The binder covered a patch of short helices and connecting loops on an acyl carrier protein from Acidobacteriota, a surface where charged side chains lay beside exposed hydrophobic ones. All structures and binding effects here were model predictions, and experiments might show otherwise.

Target: METCVADDLTQDVIAVIAREQRLPADSISPDATFEELKIDSLDGVNIVFALEEKYNLTIPDEVAREMKSVRQVVDALRKQLSTPSPSPSPASA

Starting antibody Fv: VH: EVKLLESGGGLVQPGGSLKLSCAASGFTISNNHMNWVRQAPGKGLEWIGEIRPGSGSINYTPSLKDKFIISRDNAKNTLYLQMIKVRSEDTALYYCVRENHEIQSIDSWGQGTLVTVSA VL: QAVVTQESALTTSPGETVTLTCRSSTGEDLGRVVVNWVQEKPDHLFTGLIGGTSNRIPGVPARFSGSLIGDKAALTITGAQTEDEAIYFCALFYHKSIVFGGGTKLTVL

Predicted structure:
């Protein structure tokens, strides 16, 4: 899987959140919190699901639970994409 | 090539129920926000609610949440609207509307199915 | 719930440029709201025109454009044609809802 440059990954995450939450992408700060964006826990599940599909990976529930901001999502994804995981990904199933 | 075809409308008595269907072709409904919108005679458009891609989260216009049930059958690529204890104000054309996530647009509309609640 | 306000009626002539507007009564900054424009023709035939505030939906004539002007969203028809006589709705995308404006009846004489 090709690893995005940090700024590119941030823009990709913003685009996913924008599409899922009906927001203009340019209205989303890279430091915005989910609370500021009015993203509740169910919305968070939908965002995680969209990210898993986009990057063909599985985000552990404990990682997803700690995602409360755009930056936290980007940071978590950067780790997942930069450190190959032996976990059973949906693509291998 | 995208098509949305609503069906299941008709005459219904007050207090009755009705289930509308929207058969979709040319795209996968579970990959899109799918919406129901209605237009009463001589009136504007009213958004009823949506079912979201993936997990299928459902949202309604707050004043309408106890009147309708949105669901979908992904195997049949079909969206549903269950109407509960209908009243005369529910007389309207009911539209199935695709929300294209790529361009954030309500780009595809069915021709609507008419529900008439006889008072 | 937001009330979305549009002109009730506008009249233009073939070849003229006309601008329809849309704004929210709740003070939502429209730079933070996705706006759509939809056309209704007889008999209750709805066609999407603009999504993402300014993106023309494929197949829509180039004379239609969407923008933000001040505190309003705008649909501009550059060089209006007789077939553009229709009712135009804006739709504001909120987090968990879509709210339609009341519609603008455009007459082309």
């Amino acid at each position: 899987m090709e690893t995005c440059v940090a700024d590119d990954l941030t823009q990709d995450v913003i685009a996913v959140i924008a599409r899922e939450q009906r927001l203009p992408a340019d209205s989303i700060s890279p430091d915005a919190t989910f609370e500021e964006l009015k993203i509740d826990s169910l919305d968070g599940v939908n965002i995680v699901f969209a990210l898993e599909e986009k990057y063909n990976l599985t985000i552990p529930d404990e990682v997803a639970r700690e995602m409360k901001s755009v930056r936290q999502v980007v940071d978590a994804l950067r780790k997942q994409l930069s450190t190959p995981s032996p976990s059973p990904s949906p693509a291998s199933a | 090539e995208v098509k949305l075809l609503e069906s299941g409308g008709g005459l219904v008595q007050p207090g009755g129920s009705l289930k509308l269907s929207c058969a979709a072709s040319g795209f996968t409904i579970s990959n899109n926000h799918m919406n129901w919108v209605r237009q009463a005679p001589g009136k504007g458009l009213e958004w009823i609610g949506e079912i979201r891609p993936g997990s299928g989260s459902i949202n309604y216009t707050p004043s309408l949440k106890d009147k309708f049930i949105i669901s979908r059958d992904n195997a049949k690529n079909t969206l549903y609207l269950q109407m509960i204890k209908v009243r005369s104000e529910d007389t309207a054309l009911y539209y199935c509307v695709r929300e294209n996530h790529e361009i954030q647009s309500i780009d595809s509309w069915g021709q609507g199915t008419l529900v008439t609640v006889s008072a | 719930q937001a009330v979305v306000t549009q002109e009730s009626a506008l009249t233009t002539s073939p070849g003229e440029t006309v601008t329809l507007t849309c704004r929210s009564s709740t003070g939502e900054d429209l730079g933070r709201v996705v706006v759509n424009w939809v056309q209704e023709k007889p008999d209750h035939l709805f066609t999407g025109l603009i999504g993402g505030t300014s993106n023309r939906i494929p197949g829509v004539p180039a004379r239609f454009s969407g923008s933000l002007i001040g505190d309003k969203a705008a649909l501009t028809i550059t060089g209006a044609q007789t077939e553009d006589e229709a009712i135009y709705f804006c739709a504001l995308f909120y987090h968990k809802s879509i709210v339609f404006g009341g519609g603008t009846k455009l007459t082309v004489l």

Binder residues carry VH or VL and are numbered sequentially along each chain; unprefixed residues belong to the target.

At the start, R22 formed salt bridges with VH E50 and VH E99, hydrogen-bonded to VH N35, and rested against VL F93 and VL I98. VH R52 and VH Q104 bonded to the nearby target backbone, and VL V34 covered L23 and P24. Farther out, VH serines bonded to N46, while CDR-L3 reached Q21, D40 and D43.

## Candidate 1

With VH E102Y and VL R32K/Y94P, the predicted grip was no tighter or looser than before. None of these positions had more than a glancing contact, before or after. Elsewhere, VH H33 engaged R19 and R22 while VL H95 released Q21, changes that may have offset each other.

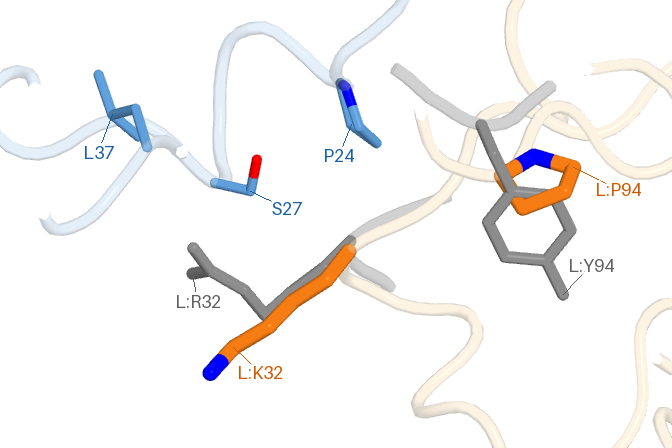
VL R32K/Y94P near P24, S27 and L37, with old side chains gray, new ones orange and target residues blue. Only one of the repeated predictions is pictured each time, with dashes for its possible hydrogen bonds; the description keeps to bonds found in a majority of the models.

## Candidate 2

For VH H101N/Q104L and VL V34T, predicted binding was down. The variant could not be placed reliably, so its contacts were unknown. Leucine cannot reproduce the side-chain hydrogen bonds of VH Q104, and threonine would make the cover over L23 and P24 more polar; either could have mattered.

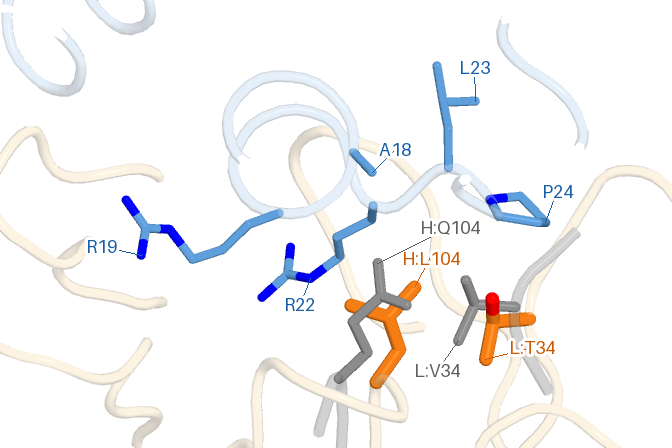
VH Q104L and VL V34T with A18, R19, R22, L23 and P24.

## Candidate 3

Taking on VH S55L and VL V33I brought a predicted improvement in binding. VH 55 exchanged a hydrogen bond to N46 for packing against F49, while VL 33 still only brushed P24. Burying an exposed aromatic ring under leucine was the likelier source of the gain. This became the working design.

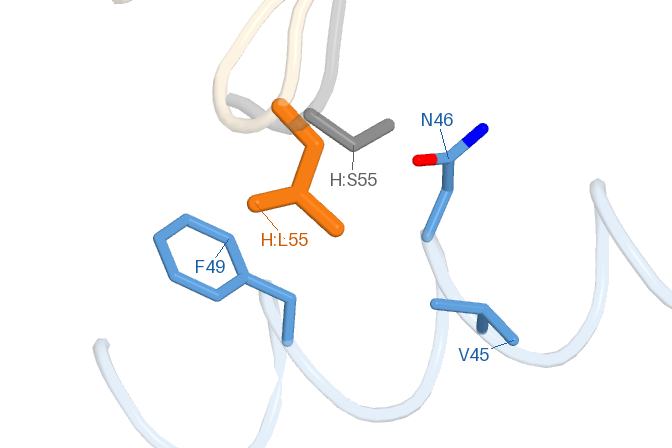
VH S55L beside V45, N46 and F49.

## Candidate 4

Modelled affinity for VL V34A/F93W was compromised. Alanine still met P24 but no longer reached L23, and tryptophan lay against R22 as phenylalanine had. Lost hydrophobic cover offered one explanation, although the larger ring could also have contributed.

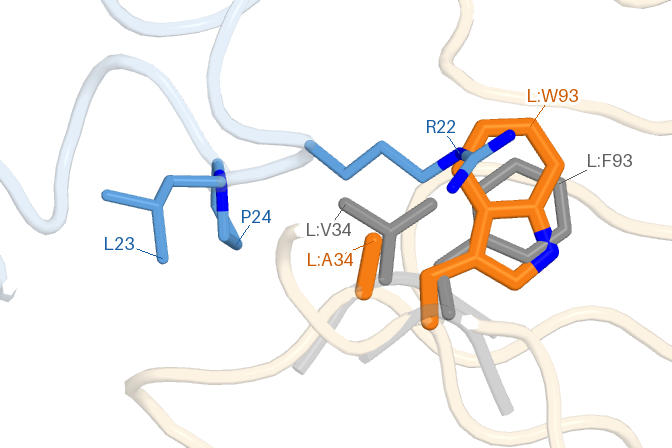
VL V34A/F93W with R22, L23 and P24.

## Candidate 5

The VL F93Q/S97Y variant's computed grip was looser than the working design's. Glutamine stayed against R22, VL 97 remained marginal, and VH H101 even gained packing with E20. These contacts did not explain the loss.

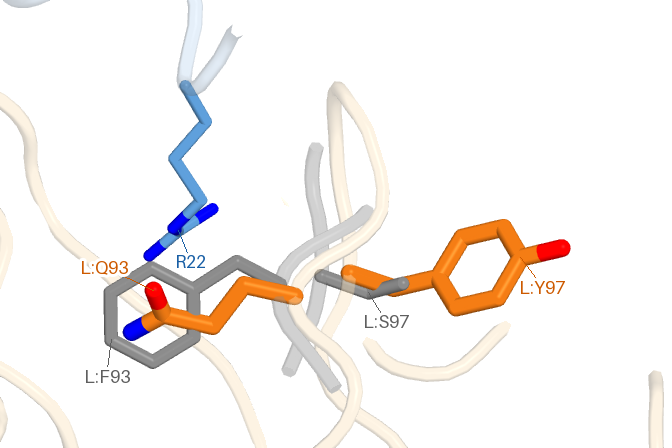
VL F93Q/S97Y around R22.

## Candidate 6

For VH E99K and VL Y94I, predicted binding was sharply down. No dependable binding arrangement emerged. VL Y94 had only grazed R22, whereas VH E99 had paired with its charge. Replacing that acid with lysine probably turned attraction into repulsion.

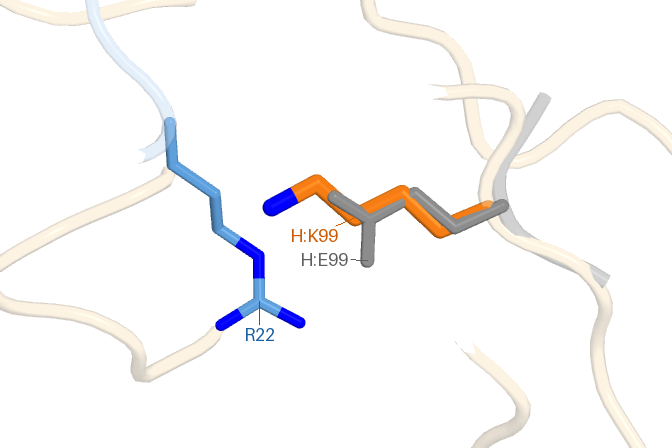
VH E99K near R22, with the variant laid onto the earlier design's pose.

## Candidate 7

Introducing VH S57Y/Q104M and VL S97D resulted in a predicted loss of binding. Tyrosine traded the hydrogen bond to N46 for packing with L42 and N46, and aspartate hardly met R22. Methionine lay against R22 and L23 but lost glutamine's bond to the L23 backbone, a directional contact that hydrophobic packing perhaps could not replace.

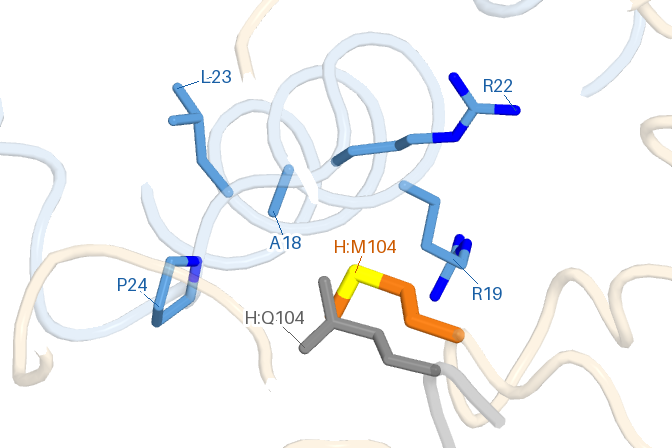
VH Q104M among A18, R19, R22, L23 and P24.

## Candidate 8

Computed affinity for VH S57M and VL F93A was essentially unaltered. Methionine settled against L42 and N46 in place of serine's hydrogen bond, and alanine still met R22, suggesting that the ring was dispensable. The VL Y94 backbone gained a bond to R22, while VH N35 lost its bond to R22 and VL H95 its bond to D43.

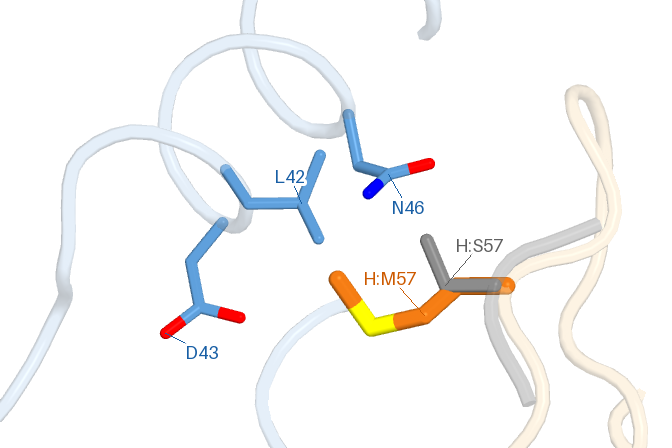
VH S57M beside L42, D43 and N46.

## Candidate 9

With VH S57A and VL G31E, the modelled grip was much as before. VL 31 stayed at the fringe of P24 and S27. Alanine gave up the hydrogen bond to N46, which was apparently worth little, as is common when water can take over.

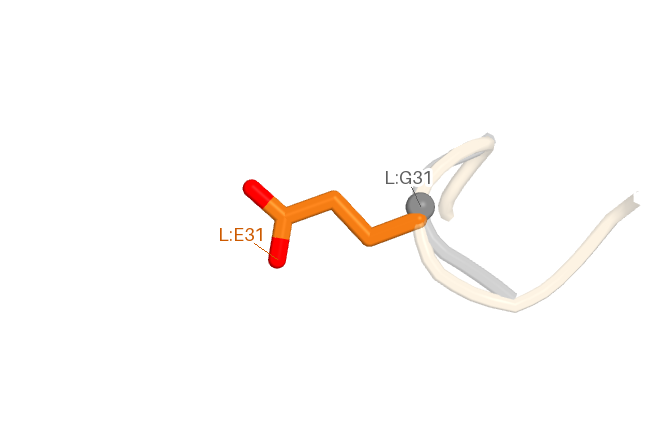
VL G31E, with no target residue close enough to draw.

## Candidate 10

For VH E102D and VL G31T/H95P, predicted binding was up. Histidine's contacts with Q21 and D43 gave way to a hydrogen bond from the proline backbone to R22. Proline restricts a loop's shape and may have held its carbonyl toward the arginine. Aspartate only grazed R19 and threonine remained peripheral, but no substitution was tested alone. All three entered the working design.

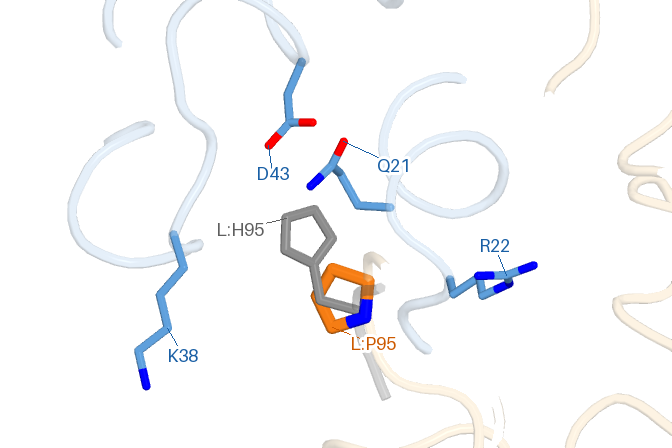
VL H95P with Q21, R22, K38 and D43.

## Candidate 11

Taking on VH N35Q/D102E led to a large predicted loss of binding. Glutamine failed to keep asparagine's hydrogen bond to R22, the VL P95 backbone bond also disappeared, and VH 102 drifted from R19. The longer amide may have disturbed how R22 sat in its pocket.

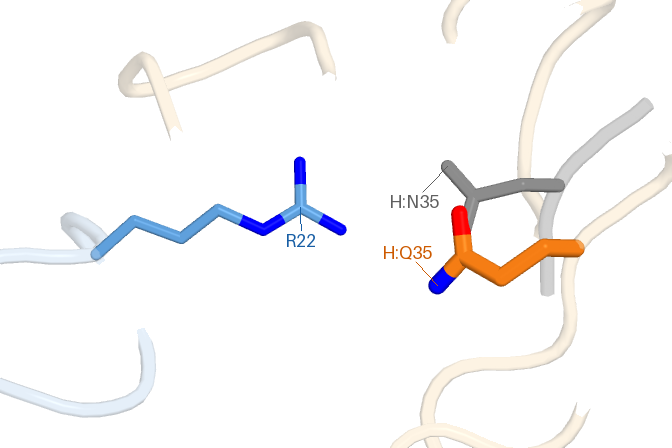
VH N35Q beside R22.

## Candidate 12

Expected affinity for VH R52V and VL R32Y/S97G was reduced. Valine removed a positive charge close to R22, but also the hydrogen bond to the E20 backbone. Tyrosine gained packing with S27, and VL 97 stayed marginal. The lost bond, or a loop loosened by glycine, may have outweighed the relief of repulsion.

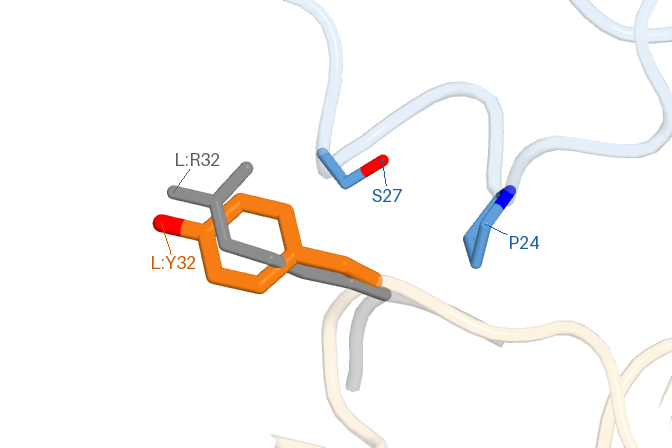
VL R32Y near P24 and S27.

## Candidate 13

The VH P53D/S57T variant's predicted grip was neither tighter nor looser. Threonine preserved the bond to N46. Aspartate formed a salt bridge with R19 but also approached the like-charged E20, and VH H33 lost a bond to R22. Gains and costs plausibly cancelled.

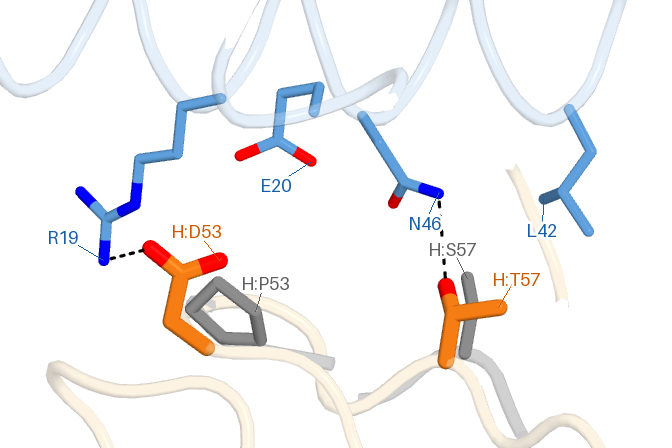
VH P53D/S57T with R19, E20, L42 and N46.

## Candidate 14

For VH Q104L and VL R32I/V34W, computed binding fell steeply. Leucine lost the bonds to the A18 and L23 backbone, tryptophan met P24 but not L23, and isoleucine made no lasting contact. New contacts from VH R52 to D43 and VH P53 to R19 apparently could not offset the weakened hold around L23.

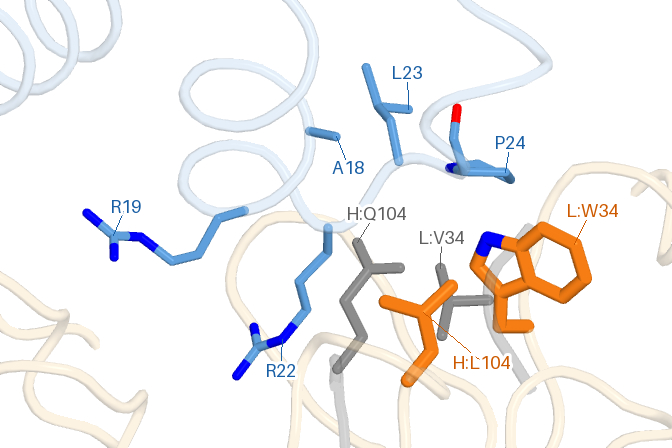
VH Q104L and VL V34W with A18, R19, R22, L23 and P24.

## Candidate 15

Introducing VL T31I/R32P gave a modelled loss of binding. Both positions touched the target only lightly, before and after, while VH R52 gained a salt bridge to D43 and VH S57 met L42. The contacts left the result unexplained, though proline may have strained CDR-L1.

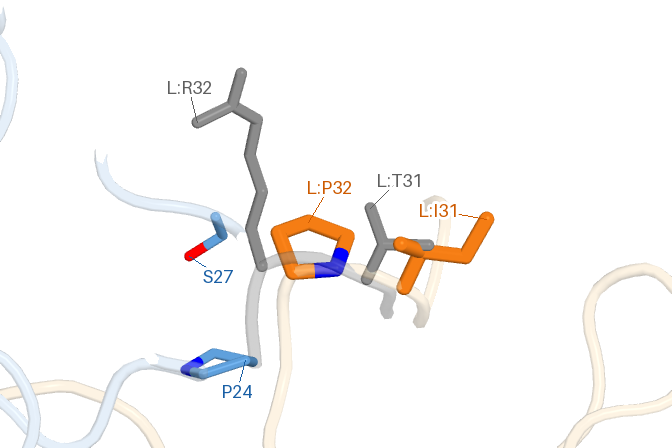
VL T31I/R32P near P24 and S27.

## Candidate 16

Predicted affinity for VH H33F/E50D and VL F93L was improved. Phenylalanine packed against R22 where histidine had hydrogen-bonded, the shorter aspartate kept the salt bridge, and leucine maintained the VL contact. VH R52 no longer crowded R22 and gained a salt bridge with E20, while VL P95 met Q21. An aromatic face suits arginine, and better charge pairing probably helped too, but the credit was shared. The working design took all three.

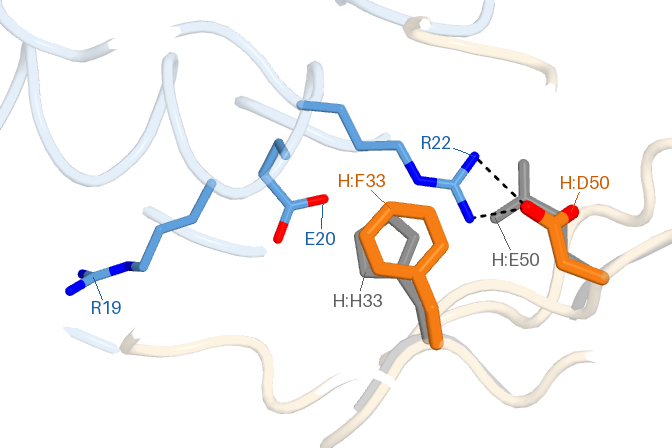
VH H33F/E50D with R19, E20 and R22.

## Candidate 17

With VH H101L and VL R32L, the computed grip stayed about the same. VH 101 lost its hydrogen bond to E20 but still lay against R19, suggesting that packing sufficed there. VL 32 remained on the periphery.

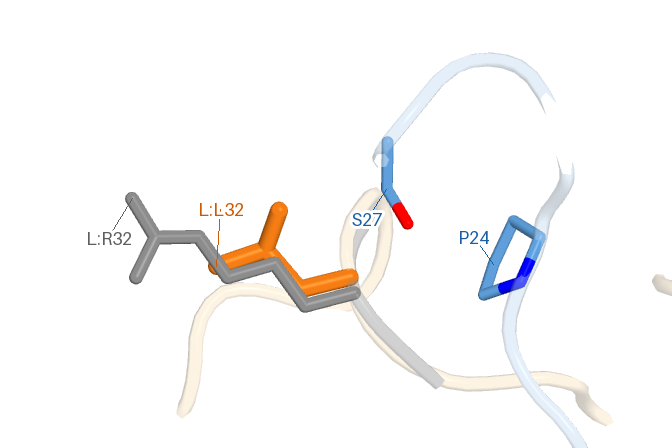
VL R32L near P24 and S27.

## Candidate 18

For VH D102E/I103L and VL Y94L, predicted binding was flat. Glutamate kept the salt bridge that VH D102 had by now formed with R19 and added packing, while VH 103 stayed clear of the target. VL 94 retained its backbone bond to R22, though VL P95 lost its own. Tolerance of VH D102E here pointed to VH N35Q as the likelier cause of the loss in candidate 11.

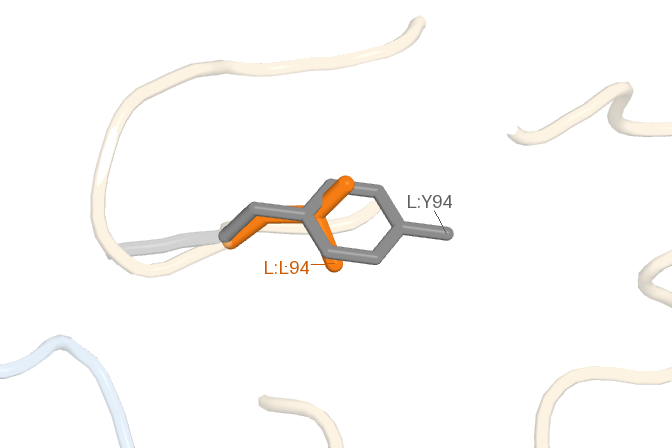
VL Y94L, with no target residue within drawing range.

## What the predictions favored

Candidate 16 was the best design overall, with predicted binding far better than at the start. It carried VH H33F/E50D/S55L/E102D and VL G31T/V33I/F93L/H95P.

Final design: VH: EVKLLESGGGLVQPGGSLKLSCAASGFTISNNFMNWVRQAPGKGLEWIGDIRPGLGSINYTPSLKDKFIISRDNAKNTLYLQMIKVRSEDTALYYCVRENHDIQSIDSWGQGTLVTVSA VL: QAVVTQESALTTSPGETVTLTCRSSTGEDLTRIVVNWVQEKPDHLFTGLIGGTSNRIPGVPARFSGSLIGDKAALTITGAQTEDEAIYFCALLYPKSIVFGGGTKLTVL

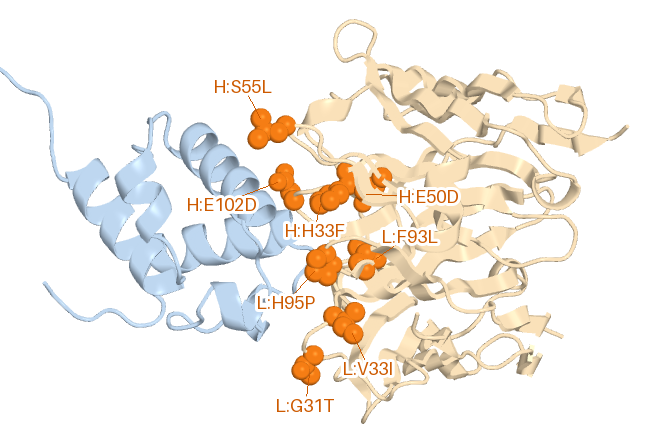
The final complex, with the target pale blue, the binder pale orange and side chains that differ from the start as orange spheres.

Above all, the predictions favored a fitted pocket for R22: acids at VH 50 and VH 99, a short amide at VH 35, an aromatic ring at VH 33, aliphatic packing from VL 93 and VL 98, and backbone carbonyls from VL 94 and a proline at VL 95. Around it they favored glutamine at VH 104 for the target backbone, arginine at VH 52 for E20, valine at VL 34 over L23 and P24, and leucine at VH 55 against F49. An acid at VH 102 and lysine at VL 96 matched the outlying charges.

VH 57, VL 32 and VL 94 each accepted several side chains. Predicted losses accompanied a positive charge at VH 99, a longer amide at VH 35, hydrophobic replacements at VH 104 or VH 52, and every replacement tried at VL 34 or VL 97. Those were the changes to avoid, with the caution that each came alongside other substitutions.